The binder covered a largely helical surface of a DUF2383 domain-containing protein from Bacillota, where methionine, valine and tryptophan side chains lay among charged residues. All structures and outcomes described here were computed, not measured.

Target sequence: MVEPDTIKLLRECDAGIKMGISSIEEVLEYVHEKKLYQCLSDCMEKHEKLEKEIQEILKEYQDEGKEPGMMAKGMSWVKTNVRLVWNESDATIADLITDGCNMGVKSLGRYLNEYPEAEWKVKEIARKLIRLEEKLAEDLRIYL

Starting minibinder sequence: DDIDDLLDEFADAAQNGGDPDLFERAFLRLVEALRRQFRRRIRRARSAREKARIKRRFRRLIIRFSGFMSQFNPDDARVFRRAFDDFLDDIDQ

Predicted structure:
Amino acid sequence: MVEPDTIKLLRECDAGIKMGISSIEEVLEYVHEKKLYQCLSDCMEKHEKLEKEIQEILKEYQDEGKEPGMMAKGMSWVKTNVRLVWNESDATIADLITDGCNMGVKSLGRYLNEYPEAEWKVKEIARKLIRLEEKLAEDLRIYL
Amino acid sequence: DDIDDLLDEFADAAQNGGDPDLFERAFLRLVEALRRQFRRRIRRARSAREKARIKRRFRRLIIRFSGFMSQFNPDDARVFRRAFDDFLDDIDQ
């Protein structure tokens, strides 16, 4: 077997976490409230720690991981930046990031179901990422 | 009129690969809405520094948007380039 569930799940976690970090990075310069900036920065730091865990496991498997798709990344960038130049507000930022969190939770849940034979350690990384996205969406509600 | 509706129309048209004229019209509506917003923001700006910031942000958007659009059908490229160039002319005034 060339590609076990562990590697497949790990690649999807890698793509998802890279997209999450990039999404937060794109909005930080537009943030007005100091508390919102800190909330997003803290969450990004936690994502970066998980990214390091993912990269260590990818290295053990001698796998390059997975980048987000170019077209999906491009359209996401257009939507984010059009909305921000249209209305630069913390509410717009909260709305954009919340949508990303909800999509991330849905996708990771689906991947956990698709790759049931993945190693516990990689499943745990996926679950940690889900919890981070859920917590961020919850913390952003007061800014909507 | 709503920017979210215009973005949804643009994304749907790009995704479906259907009528090229529909995609072009969705693109042109979106860009024209952005030009109106740019002009509104410049009129309301209170300082040269604020105007420069607005110009910088819209210019960055247009350049990157143009790069993304270059990945689509070459037959549409001429219309897209003209719309972007007209917008950049507005910004550089």
């Amino acid at each position: 077997m060339v590609e076990p569930d562990t590697i497949k799940l790990l690649r999807e976690c890698d793509a998802g976490i890279k997209m999450g970090i990039s999404s937060i990075e794109e909005v930080l310069e537009y943030v007005h409230e100091k508390k919102l900036y800190q909330c997003l920065s803290d969450c990004m730091e936690k994502h970066e720690k998980l990214e390091k865990e993912i990269q260590e496991i990818l290295k053990e498997y001698q796998d390059e991981g997975k980048e987000p798709g170019m077209m999906a990344k491009g359209m996401s960038w257009v939507k984010t930046n059009v909305r921000l130049v249209w209305n630069e507000s913390d509410a717009t930022i909260a709305d954009l990031i919340t949508d990303g969190c909800n999509m991330g939770v849905k996708s990771l849940g689906r991947y956990l179901n698709e790759y049931p034979e993945a190693e516990w350690k990689v499943k745990e990384i996926a679950r940690k990422l889900i919890r981070l996205e859920e917590k961020l969406a919850e913390d952003l509600r007061i800014y909507l | 009129d709503d920017i979210d509706d215009l973005l949804d129309e643009f994304a749907d048209a790009a995704q479906n690969g259907g009528d090229p004229d529909l995609f072009e019209r969705a693109f042109l509506r979106l860009v024209e809405a952005l030009r109106r917003q740019f002009r509104r923001r410049i009129r309301r700006a209170r300082s040269a520094r604020e105007k420069a910031r607005i110009k910088r942000r819209f210019r960055r958007l247009i350049i990157r948007f143009s790069g993304f659009m270059s990945q689509f059908n070459p037959d549409d490229a001429r219309v897209f380039r003209r719309a972007f160039d007209d917008f950049l002319d507005d910004i550089d005034q």

The binder's first helix lay against target M75, K79, V82, R83 and W86, and its second reached V82, V85 and W86. Its third ran from target E29, Y30 and E88 past W77 and V78 to M71. Mutations always refer to the binder, and each variant was compared with the working design, initially the starting sequence.

## Variant 1

L61K+R64Y was predicted to diminish binding. In helix 3, K61 formed hydrogen bonds with target Y30 and N81 but lost the leucine's contact with V82, while Y64 stayed against target W77. Placing a charge among nonpolar residues may have been costly, although neither mutation was tested alone.

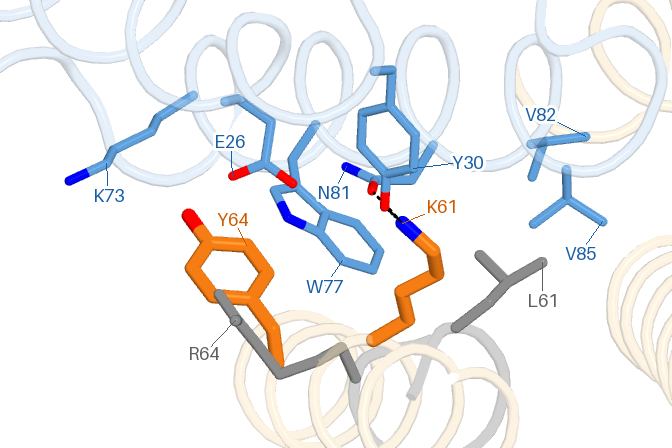
L61K+R64Y near target Y30, W77, N81 and V82, with old side chains gray, new ones orange and target residues blue. The close-ups each come from a single predicted structure, whose polar contacts are dashed; the text goes by what most predictions agree on, which may be fewer bonds.

## Variant 2

Q37N+R64V left predicted binding essentially unchanged and was not retained. The shorter N37 in helix 2 still touched target W86 but lost the hydrogen bond to its backbone. V64 added contacts with target V78 and N81, while binder L61 lost W77, so gains and losses may have balanced.

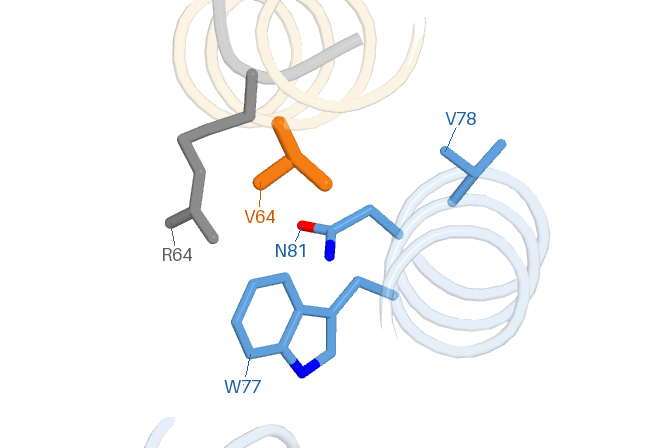
R64V beside target W77, V78 and N81.

## Variant 3

With F58M+F68N, predicted binding was much weaker, and no reliable complex was obtained. In helix 3, F58 had rested on target V85, and F68 had spanned M71, G74, M75 and V78. A small, polar asparagine would cover that greasy patch poorly, though F58M may also have contributed.

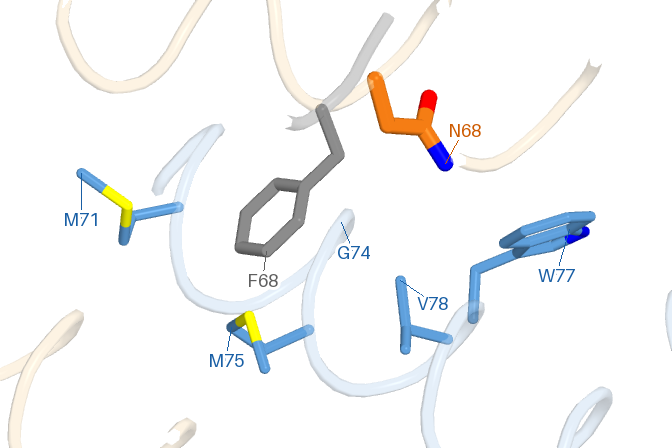
F68N beside target M71, G74, M75 and V78.

## Variant 4

I3W+A11Q was expected to be a much weaker binder. In helix 1, W3 kept the isoleucine's contact with target W86 but lost V82, and binder A33 also parted from W86. Q11 still touched target M75. The bulky indole may have disturbed the fit around W86, or the polar amide may have suited methionine poorly.

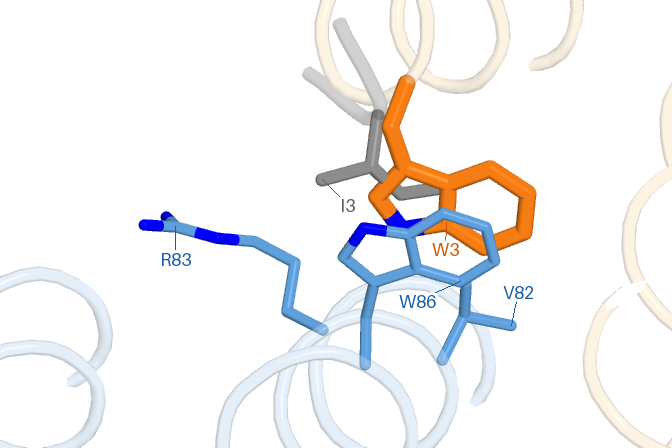
I3W near target V82, R83 and W86.

## Variant 5

R57G+F72A was predicted to diminish binding. Glycine in helix 3 gave up the arginine's salt bridge with target E88 and most of its contact with Y30. In the loop after that helix, A72 only grazed target M71, which the phenylalanine had covered. Either truncation could have been responsible.

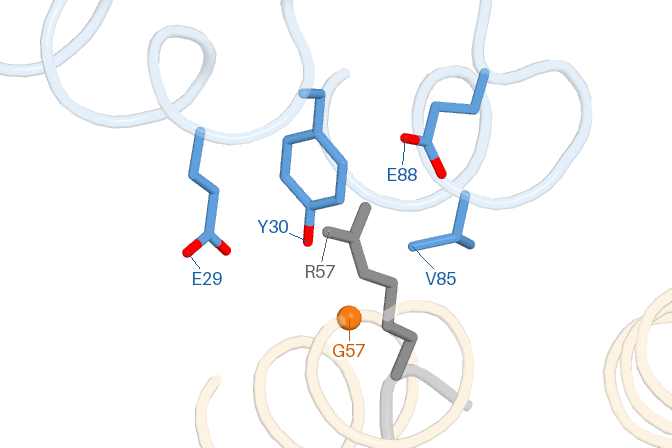
R57G near target E29, Y30, V85 and E88.

## Variant 6

Q15A made no appreciable difference to predicted binding and was not adopted. Neither side chain at this helix 1 position made a persistent contact with the target.

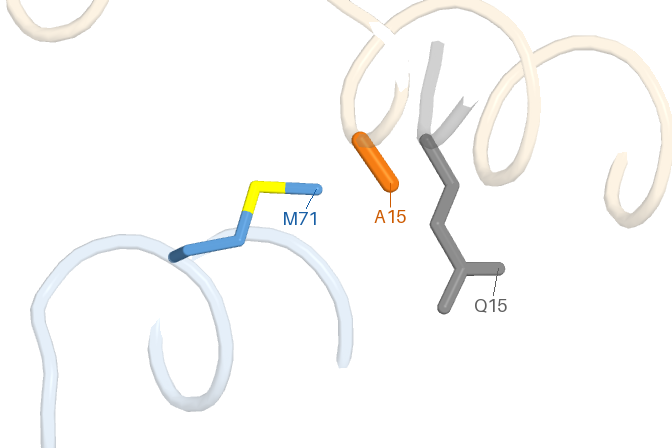
Q15A near target M71.

## Variant 7

Predicted binding was weaker with L34A. The leucine in helix 2 had reached target V82, whereas alanine touched W86 instead. A lone methyl group was probably too small to fill the nonpolar space beside the valine.

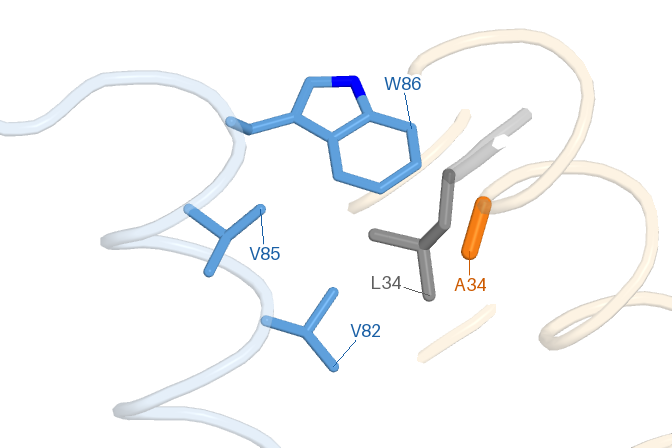
L34A near target V82, V85 and W86.

## Variant 8

L7S+Q37R was predicted to diminish binding sharply. L7 in helix 1 had nestled against target K79, V82 and R83, but serine merely brushed K79, and a new salt bridge from binder D8 to K79 did not compensate. R37 preserved the glutamine's contacts with target W86, making the lost leucine the likelier cause.

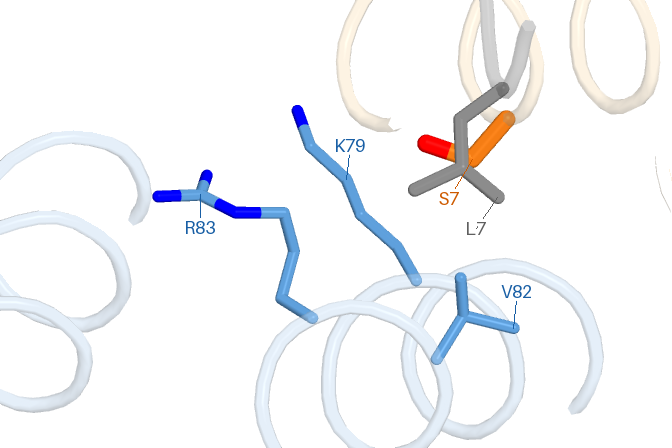
L7S beside target K79, V82 and R83.

## Variant 9

L7D was expected to be a far weaker binder, and it yielded no dependable bound structure. Although target K79 and R83 were positively charged, the leucine had probably used their hydrocarbon stems, together with V82, as a nonpolar seat. A short carboxylate would be costly to bury there.

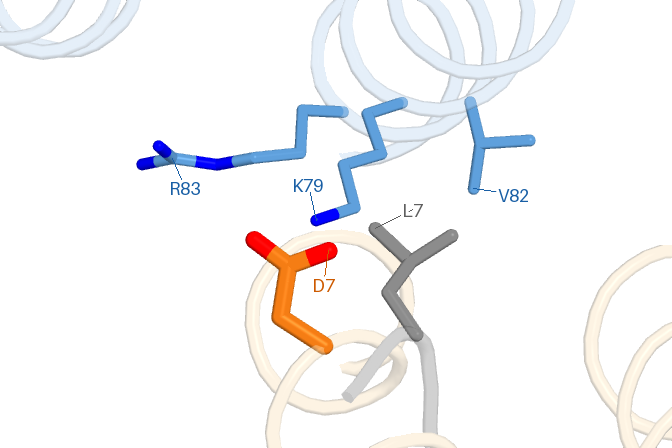
L7D superimposed on the earlier design's pose, beside target K79, V82 and R83.

## Variant 10

For L7E+R57F, predicted binding was much weaker, and the binder could not be placed with confidence. Glutamate, like aspartate, put a charge in the leucine's seat on target V82, which may have sufficed. F57 could not form the salt bridge with target E88, but its effect was not separable.

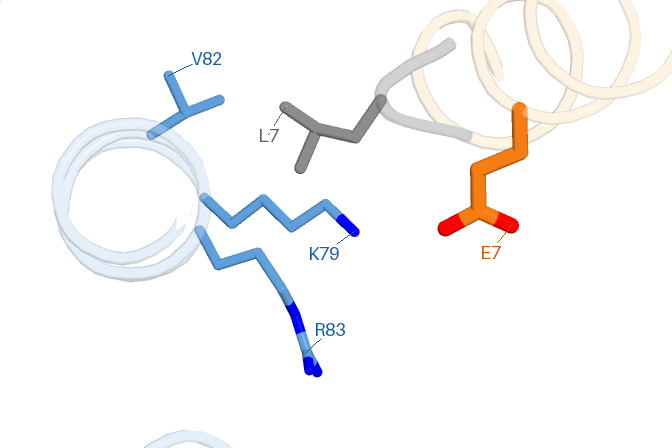
L7E superimposed on the earlier design's pose, beside target K79, V82 and R83.

## Variant 11

F23L was predicted to boost binding and became the working design. Neither residue at this helix 2 position touched the target consistently, and the only gain was added contact between binder D4 and target R83. The contacts did not explain the result, which might have reflected packing within the binder.

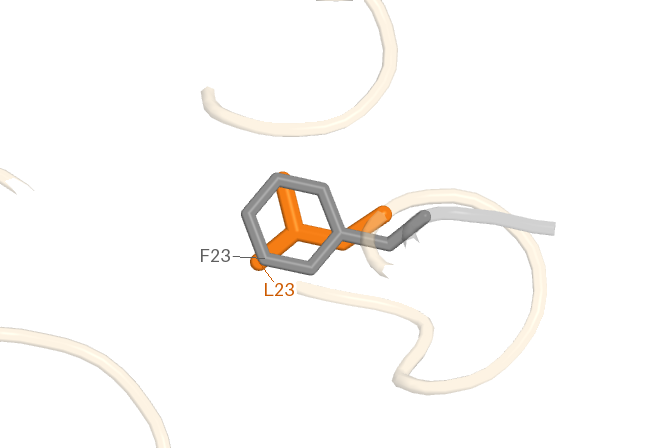
F23L, with no target residue close enough to be drawn.

## Variant 12

L7F+F58D was predicted to diminish binding greatly, and no convincing arrangement of the complex emerged. Phenylalanine kept position 7 nonpolar but may have been too bulky for the space by target V82. Aspartate replaced the ring resting on target V85 with a charge, an equally plausible cause.

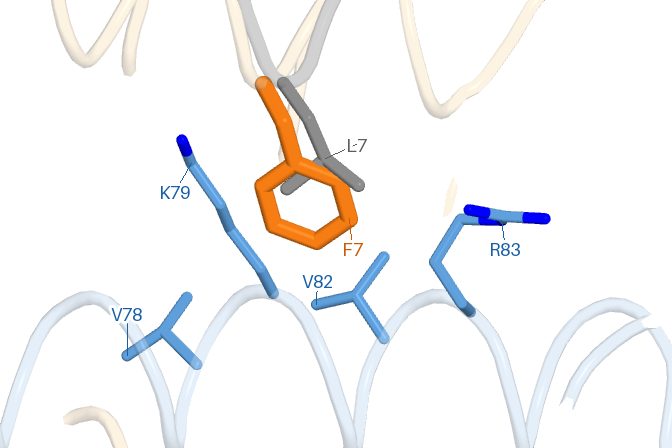
L7F superimposed on the earlier design's pose, beside target V78, K79, V82 and R83.

## Variant 13

Predicted binding was stronger with R60K+R64G, and both mutations joined the working design. R60 in helix 3 had by then paired with target E26, whereas K60 bridged both E26 and E29 and leaned on W77. Binder R57 also gained a salt bridge with E29. G64 scarcely reached W77, and binder L61 lost that contact. Better charge pairing may have outweighed these losses, or removing the long R64 side chain may have made room for the lysine.

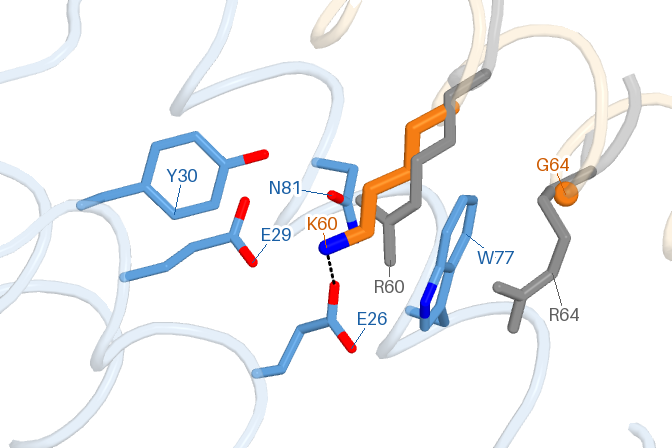
R60K+R64G near target E26, E29, Y30 and W77.

## Variant 14

F58W+G64L was expected to be a much weaker binder. W58 remained on target V85 and L64 touched W77, but binder K60 lost W77 and binder R57 lost its salt bridge with E29. Added bulk may have shifted helix 3. Since position 64 had earlier accommodated arginine and valine, leucine could not be singled out.

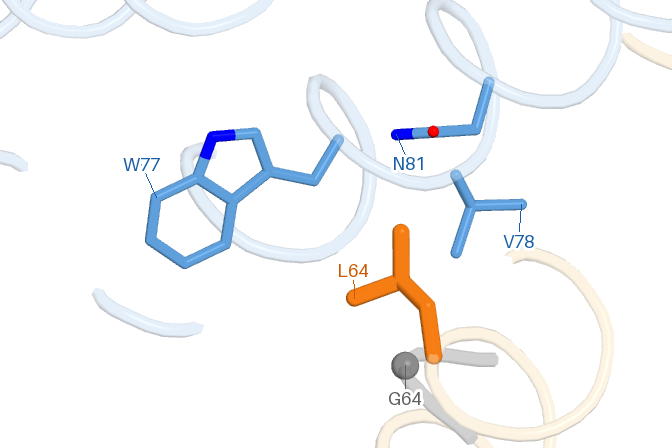
G64L beside target W77, V78 and N81.

## Variant 15

F72H was predicted to diminish binding. The histidine in the loop kept the contact with target M71 and added M70. Its more polar ring probably suited these methionines less well than phenylalanine, despite touching both.

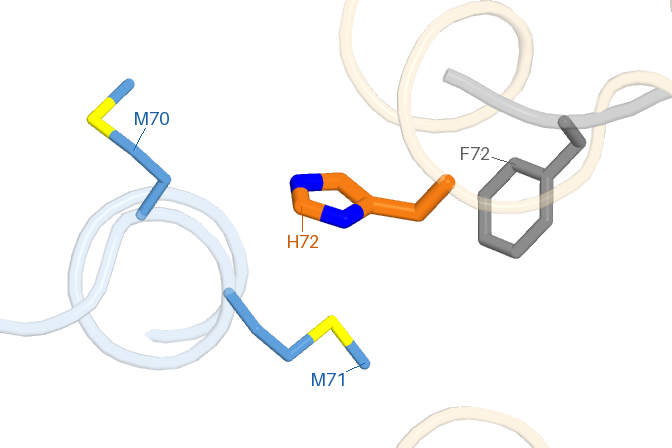
F72H beside target M70 and M71.

## Variant 16

With Q37M+R57V, predicted binding was weaker. M37 lay against target W86 but could not hydrogen-bond to its backbone. V57 exchanged salt bridges with target E29 and E88, and contact with Y30, for contact with V85. The combined loss of polar interactions may have mattered, but neither mutation was isolated.

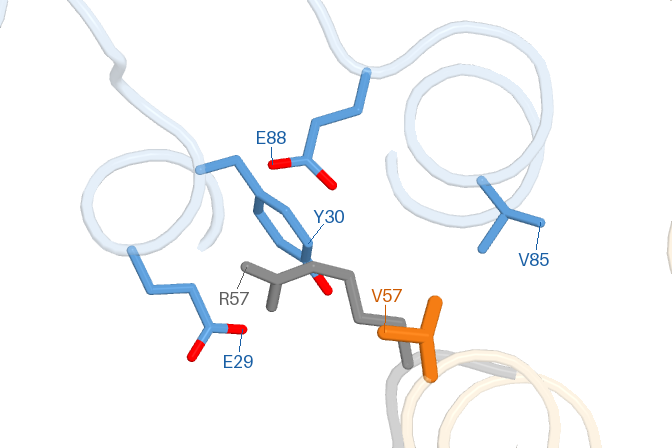
R57V near target E29, Y30, V85 and E88.

## Variant 17

R57D left predicted binding about the same, and the working design kept its arginine. The aspartate lost both salt bridges and sat near the like charge of target E88, while binder K60 traded its bridge with E29 for a hydrogen bond to Y30. The contacts did not account for this tolerance, which suggested that the arginine's salt bridges were dispensable.

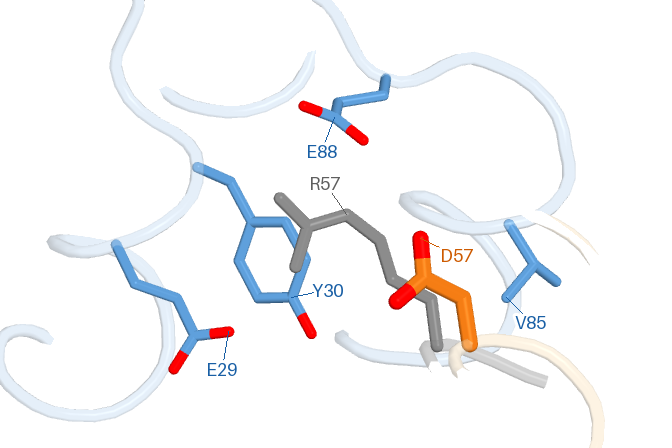
R57D near target E29, Y30, V85 and E88.

## Variant 18

A11L+R41K was expected to be a stronger binder and was carried forward. In helix 1, L11 extended the alanine's contact with target M75 to include K79, and binder Q15 replaced F10 against M75. In helix 2, K41 kept the arginine's hydrogen bond to the target W86 backbone, lost the one to V85, and settled against W86. Fuller nonpolar contact at either site could have explained the gain.

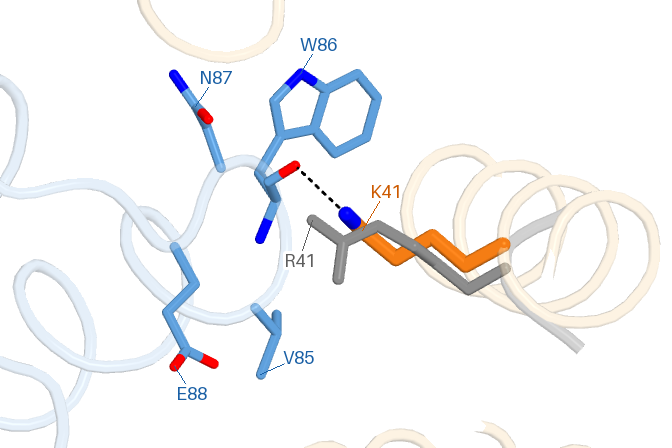
R41K near target V85, W86, N87 and E88.

## Final design and target preferences

The best design carried A11L+F23L+R41K+R60K+R64G. Its predicted binding was much stronger than that of the starting sequence, and its interface was modelled with confidence.

Final sequence: DDIDDLLDEFLDAAQNGGDPDLLERAFLRLVEALRRQFRRKIRRARSAREKARIKRRFRKLIIGFSGFMSQFNPDDARVFRRAFDDFLDDIDQ

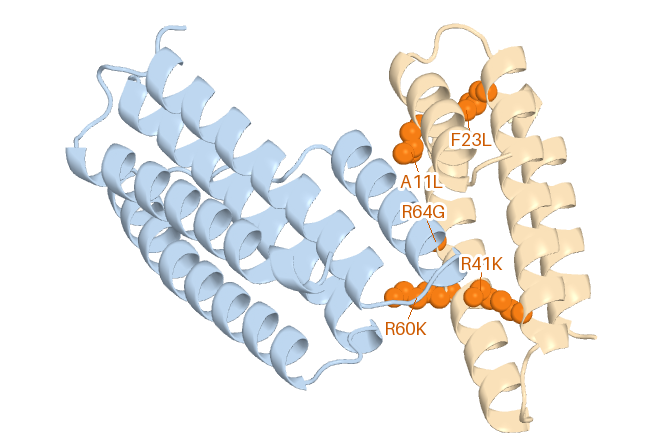
The final complex, with the target pale blue, the binder pale orange and side chains that differ from the start shown as orange spheres.

The predictions favored nonpolar side chains of fitting size along the target's methionines and valines. Single mutations supported binder L7 and L34 against target V82, binder F72 against target M71, and L23 away from the interface. Paired mutations pointed less firmly to binder I3 by target V82 and W86, L11 on M75, F58 and L61 on V85, and F68 over the patch from M71 to V78.

At the edges, the predictions favored binder K60, together with G64, facing target E26 and E29, and the best design had Q37 and K41 donating hydrogen bonds to the target W86 backbone. Binder position 57 tolerated charge reversal. The changes to avoid were polar or charged residues at the nonpolar anchors, above all position 7, truncation of L34, and probably tryptophan at positions 3 and 58.